# Exploring a minibinder for a stress-response A/B barrel protein

The target is a bacterial stress-response A/B barrel domain-containing protein.

Target sequence: MIRHTVAFRLKHEVGSAEETSFLADALVLAKIPSVRNFEQLRQTSPKNDFTVGFSMEFDDQAGYDTYNLHPLHVAFVRDRWMPEVADFLEIDYTRL

Starting minibinder: SDEEKEKKELKEFIKLNKKAARKAIKMLRKIVKKHGHKATDADKRALSILRNILSALSKKDVDKVIDLYDELKDLAADNPDLIPLVRLFSP

A model of the two together, with the target as the first chain:
Amino acid sequence: MIRHTVAFRLKHEVGSAEETSFLADALVLAKIPSVRNFEQLRQTSPKNDFTVGFSMEFDDQAGYDTYNLHPLHVAFVRDRWMPEVADFLEIDYTRL
Amino acid sequence: SDEEKEKKELKEFIKLNKKAARKAIKMLRKIVKKHGHKATDADKRALSILRNILSALSKKDVDKVIDLYDELKDLAADNPDLIPLVRLFSP
């Protein structure tokens, strides 16, 4: 099992219509067959400037690779992620 | 102001994607090592795309950077060893 997480900050203000639209469109990532337990999360720690998080799981590396190549992921990255994300940090995990 | 916001957003886009492209080039060297230190045609194409991303970033050409990233994804679809390169740019 791989836990894929990303903390990020948008060019949009927290609570804006633009943030809402971005997060609504990001739900297409949950439709990708290899994605398990997709969550959109509010980042609340004062120790960083990220505002949003995604969390999801893959059964194995093959599932993760198909996610990265999936047409829905390709389109989301091109149309929303690259134009609208100001900064991000990916942290992926496997079980100890 | 709108002009200051746009300058900040462009600076952040350049910083973020320059970091990703430089890490991708470093990772590509490890991939070439796995191929017996003989770069395949796909390895050479990936390096060209990544260098073109850095060039587009220096020219502040956001649309070109996004187009080149799509090109890198297309290459990785046919060359699975290159998938780690595209991961550096996306969620």

Every structure and outcome here comes from computational prediction, with no assay behind it.

## P91F

Problem: What happens when phenylalanine replaces the binder's last residue, P91?

Solution: P91F is predicted to bind worse than the start. The proline rests against target V77 and W81, while its backbone hydrogen-bonds to target Y67 and H73. A rigid aromatic ring may be hard to fit here, but the mutant cannot be placed reliably, so the cause is uncertain.

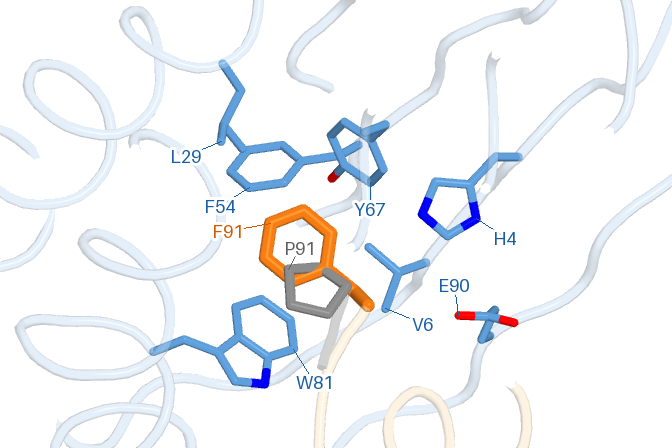
P91F, with the old side chain in gray, the new one in orange and target residues, including V6, Y67 and W81, in blue. Here and below, any dashes link polar atoms that lie close in one sampled model; the text follows the consensus of the predictions, so the two can differ.

## S90I

Problem: How does isoleucine fare in place of S90, in the binder's terminal loop?

Solution: S90I comes out far behind in the prediction. The small serine lies against target V77, and a branched replacement could crowd that spot. With no trustworthy model of the complex, this remains a guess.

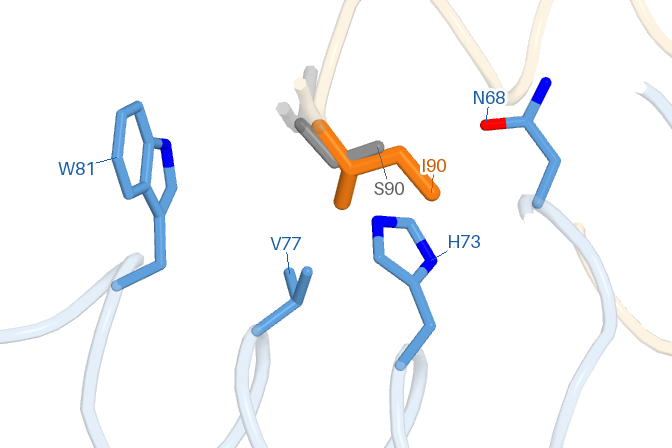
S90I beside target N68, H73, V77 and W81.

## I83Y

Problem: What does tyrosine do at I83, in the binder's fourth helix?

Solution: Predicted binding is weaker with I83Y. Isoleucine touches D65 and L69 on a target helix. Tyrosine keeps L69 and hydrogen-bonds to target N68, but binder P91 shifts toward target V6, losing its bond to Y67 and its contact with V77. The larger ring may unsettle the binder's tail.

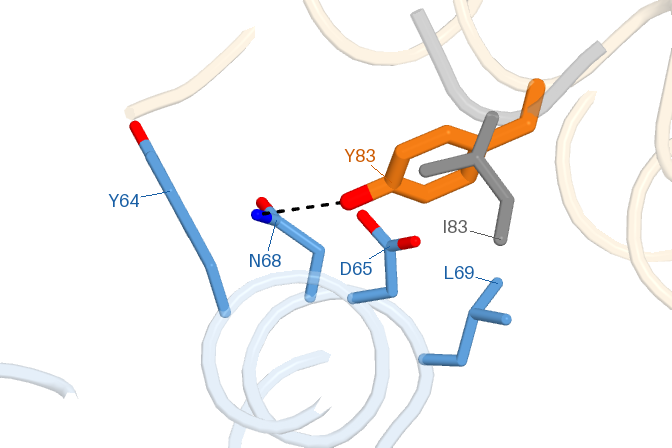
I83Y with target Y64, D65, N68 and L69.

## N17L

Problem: What follows from replacing N17, in the binder's first helix, with leucine?

Solution: N17L scores far below the start. The asparagine only grazes target M82, and the mutant has no dependable bound structure, so the contacts do not explain the drop.

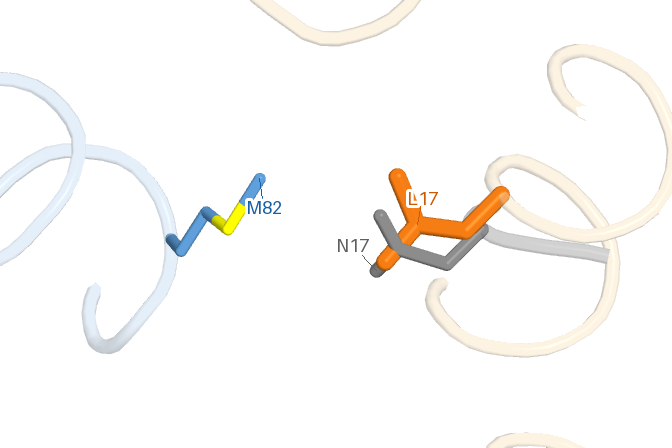
N17L near target M82.

## K73F

Problem: How does phenylalanine compare with K73, in the binder's third helix?

Solution: K73F is expected to be a far stronger binder and becomes the working design. Lysine hydrogen-bonds to target H73 and the backbone of N68, and touches V74. Phenylalanine gives up those bonds and settles against target L69 and V74, while binder I83 loses touch with target D65. Covering this nonpolar patch with a ring is probably worth more than the polar bonds, which require a charged group to shed water.

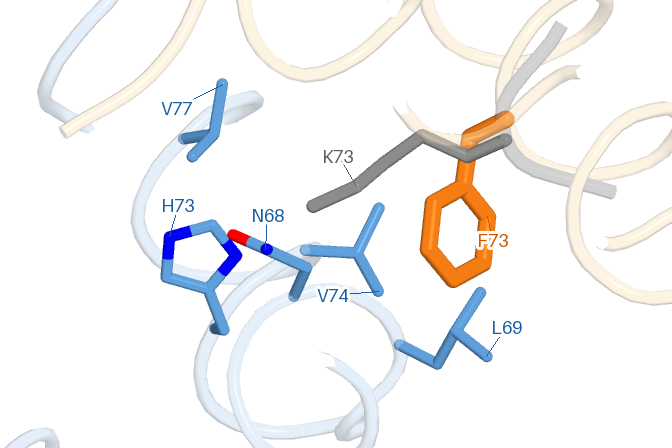
K73F among target N68, L69, H73, V74 and V77.

## Y69E

Problem: What if Y69, also in the binder's third helix, becomes glutamate?

Solution: Y69E scores about level with the working design and is not kept. Tyrosine reaches target V77 and M82, whereas glutamate reaches only M82. Binder F73 moves from target L69 onto H73 and V77, which may make up for the missing ring.

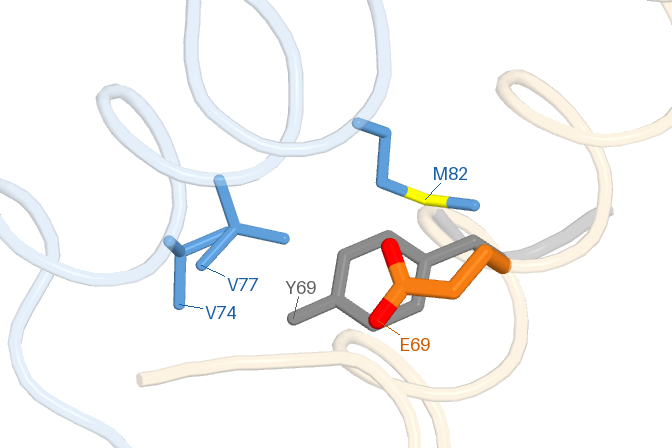
Y69E with target V74, V77 and M82.

## V65R+L88K

Problem: What comes of two positive charges on the binder, V65R in the third helix and L88K in the fourth?

Solution: The pair is predicted to bind far worse. Valine only skims target M82, while arginine leans on it and hydrogen-bonds to its backbone. Binder position 88 hardly meets target F88 either way. In the first helix, binder F13 gains contacts, but E12 loses its salt bridge to target R9, and E9 and L16 part from target K11 and F88, respectively. That rearrangement may outweigh the new bond, though neither substitution can be blamed alone.

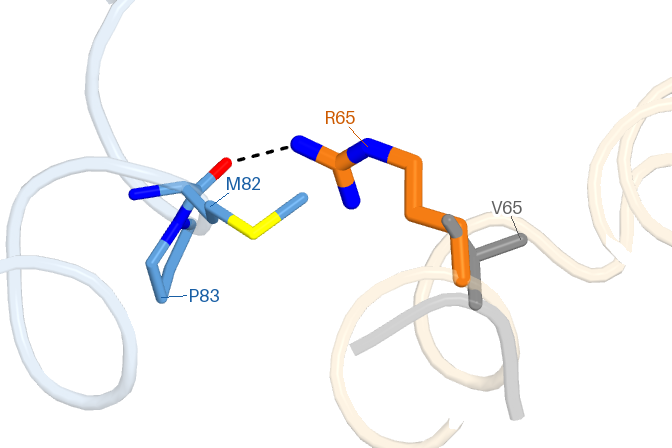
V65R next to target M82 and P83.

## R87N

Problem: How does the design respond to asparagine at R87, in its fourth helix?

Solution: Predicted binding is far weaker with R87N. Arginine forms salt bridges with target strand residues E90 and D92 and hydrogen-bonds to target Y64. The shorter, neutral asparagine trades all of this for a hydrogen bond to target N68. This acidic site appears to call for reach and positive charge.

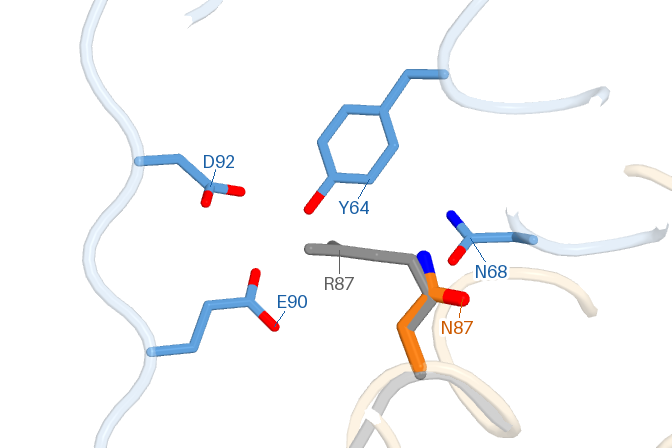
R87N with target Y64, N68, E90 and D92.

## P91M

Problem: What does methionine do in place of the binder's terminal P91?

Solution: P91M leaves predicted binding about the same, so proline stays. Methionine retains the backbone bonds to target Y67 and H73 and extends to nonpolar V6, L29 and F54. Its flexibility may let it fit where phenylalanine struggles. However, it leaves target V77, and binder F89 loses a backbone hydrogen bond to target W81, perhaps cancelling the gain.

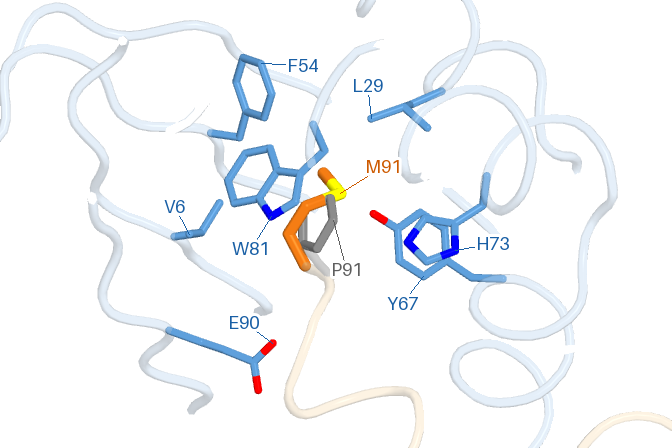
P91M among target V6, L29, F54, Y67, H73 and W81.

## M27I+L88Q

Problem: What is the effect of M27I in the binder's first helix together with L88Q in its fourth?

Solution: This mutant comes out ahead in the prediction, and both substitutions join K73F in the working design. Position 27 has no consistent contact with the target before or after, and position 88 still only brushes target F88. Binder I83 regains target D65, while binder R87 lies less closely against target Y64. These small shifts neither explain the gain nor show which substitution supplies it.

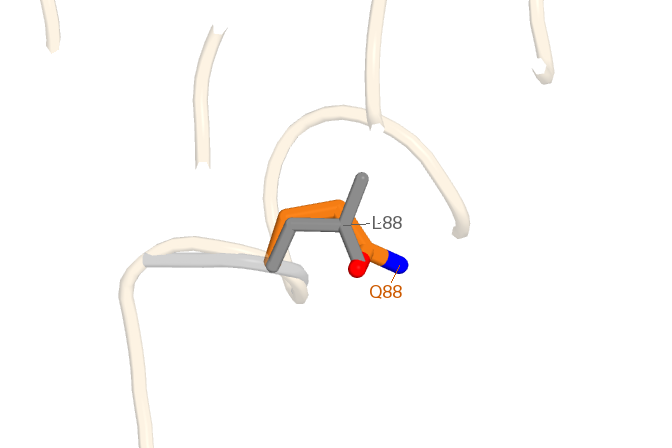
L88Q, with no target residue near enough to be drawn.

## I83Q

Problem: What happens with a polar glutamine at binder I83?

Solution: I83Q scores far below the working design. Isoleucine now spans target D65, N68 and L69, but glutamine holds only L69. The backbone bond from binder F89 to target W81 also disappears. A flexible amide seems a poor match for a surface that a compact hydrocarbon covers well.

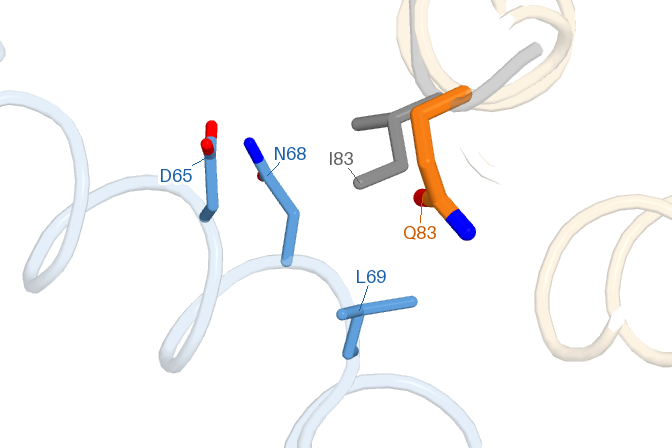
I83Q beside target D65, N68 and L69.

## V65W+Y69M

Problem: How do tryptophan at V65 and methionine at Y69 fare together in the binder's third helix?

Solution: V65W+Y69M is expected to be a far weaker binder. In the working design, V65 sits at the fringe of target M82, and Y69 covers target V74, V77 and M82. Tryptophan might crowd this area, but the mutant's placement is too uncertain to tell, and the two effects cannot be separated.

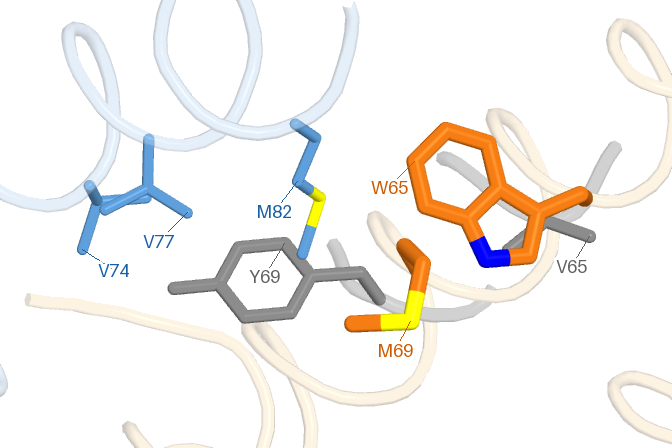
V65W+Y69M with target V74, V77 and M82.

## A77K

Problem: What does lysine do at A77, in the binder's third helix?

Solution: The prediction is essentially unchanged, and A77K is not carried forward. Alanine and lysine each make only glancing contact with target L69, so the added charge probably stays in water.

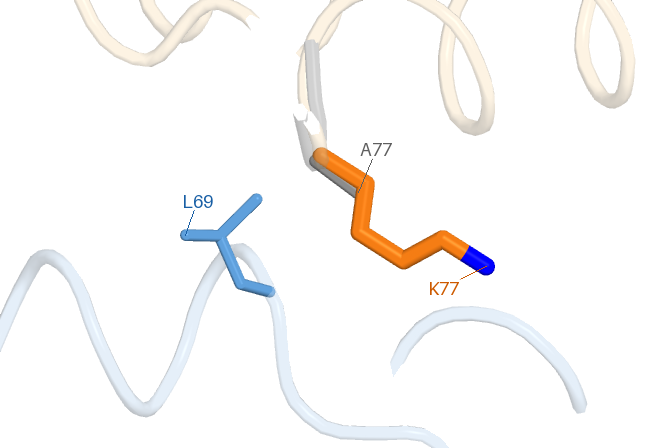
A77K near target L69.

## L16K+I83R

Problem: What if the binder takes lysine at L16 in its first helix and arginine at I83 in its fourth?

Solution: L16K+I83R falls far behind in the prediction. Leucine lies across target strand residues D87 and F88 and nearby V85, while isoleucine covers target D65, N68 and L69. Putting charges at both sites plausibly spoils nonpolar packing, but there is no reliable complex to inspect, and neither substitution is tried alone.

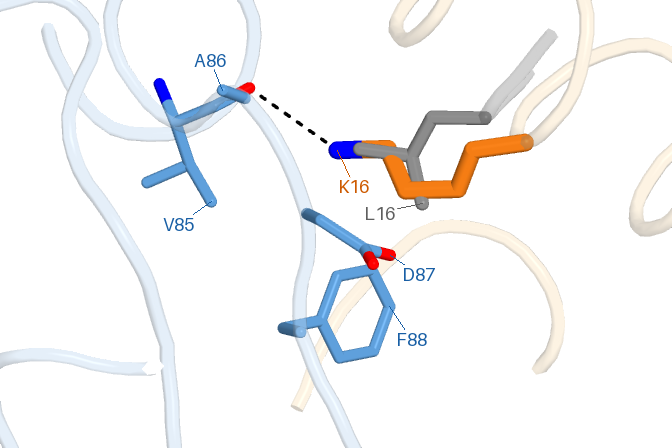
L16K with target V85, A86, D87 and F88.

## Y69V

Problem: How does valine compare with tyrosine at binder position 69?

Solution: Y69V is predicted to bind better and enters the working design. Valine keeps target M82 but releases V74 and V77. Binder F73 shifts from target L69 onto H73 and V77, and binder R87 settles back against target Y64, although binder P91 loses V77.

A smaller neighbor may give F73 room. Glutamate allows a similar shift without a gain, so valine's nonpolar surface may also suit M82, though the two are tried in different working designs.

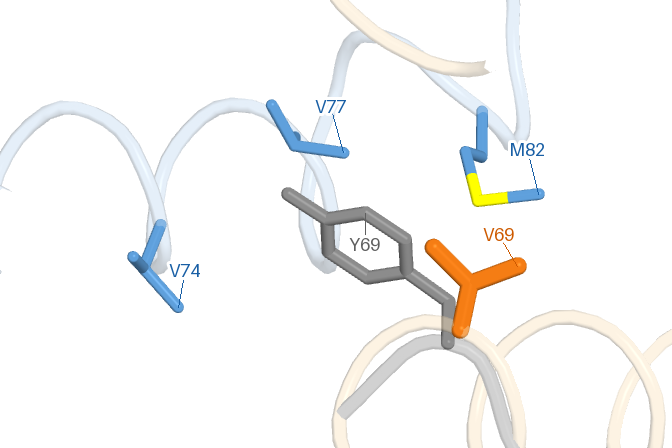
Y69V beside target V74, V77 and M82.

## I83F

Problem: What does phenylalanine, a nonpolar aromatic, do at binder I83?

Solution: I83F scores below the working design. The ring retains target D65 and L69 but loses N68. Since tyrosine also comes out behind here, isoleucine's compact, branched shape seems to matter as well as its nonpolar character.

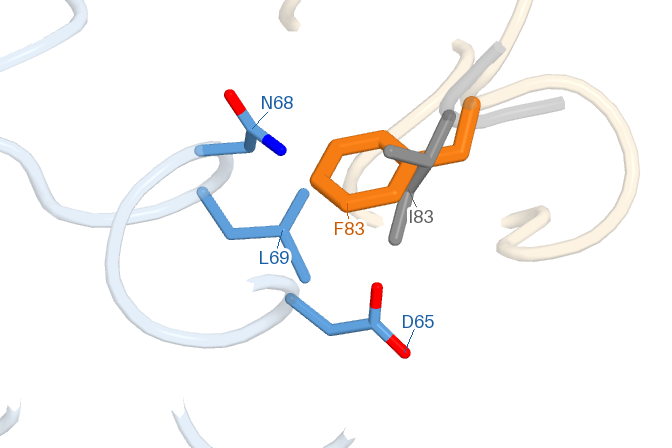
I83F with target D65, N68 and L69.

## E12K+A76T

Problem: What results from E12K in the binder's first helix combined with A76T in its third?

Solution: Predicted binding is weaker for this pair. Glutamate forms a salt bridge with target R9, whereas lysine loses it and merely skirts target A86. Binder position 76 stays at the edge of target L69 with either side chain. The charge reversal is the likelier cause, but this mutant does not isolate it.

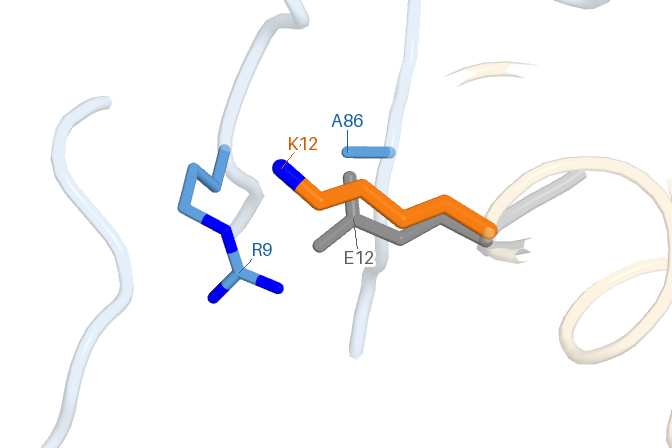
E12K near target R9 and A86.

## M27I+Y69V+K73F+L88Q

The best design in the series carries these four substitutions. It is predicted to bind far better than the start, and its interface is modelled with confidence.

Final sequence: SDEEKEKKELKEFIKLNKKAARKAIKILRKIVKKHGHKATDADKRALSILRNILSALSKKDVDKVIDLVDELFDLAADNPDLIPLVRQFSP

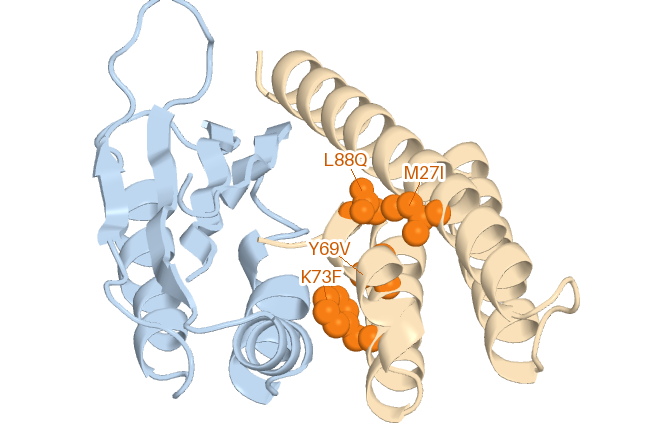
The final complex, with the target in pale blue, the binder in pale orange and the side chains that differ from the start as orange spheres.

## What this target wants from a binder

On the binder's third helix, the predictions favor nonpolar side chains at two positions: phenylalanine at 73, over target H73, V74 and V77, and a small valine at 69, against target M82. Nearby, binder I66 meets target R78, M82 and P83, and binder D70 pairs with R78, though neither position is varied.

On the fourth helix, they favor isoleucine at 83, against target D65, N68 and L69, and a long, positive arginine at 87 to reach target E90 and D92. The tail does well with a small serine at 90 and proline or methionine at 91, whose backbone bonds to target Y67 and H73. On the first helix, an acidic residue at 12 facing target R9 and a nonpolar one at 16 beside target F88 look preferable, although that evidence comes from paired substitutions.

The predictions argue against aromatic rings or glutamine at binder position 83, and against R87N, S90I, P91F and N17L. Both pairs that enlarge binder V65 also fare badly. Finally, a new hydrogen bond is a poor guide by itself: several mutants gain one and come out behind, while K73F gives up its hydrogen bonds and comes out far ahead in the prediction.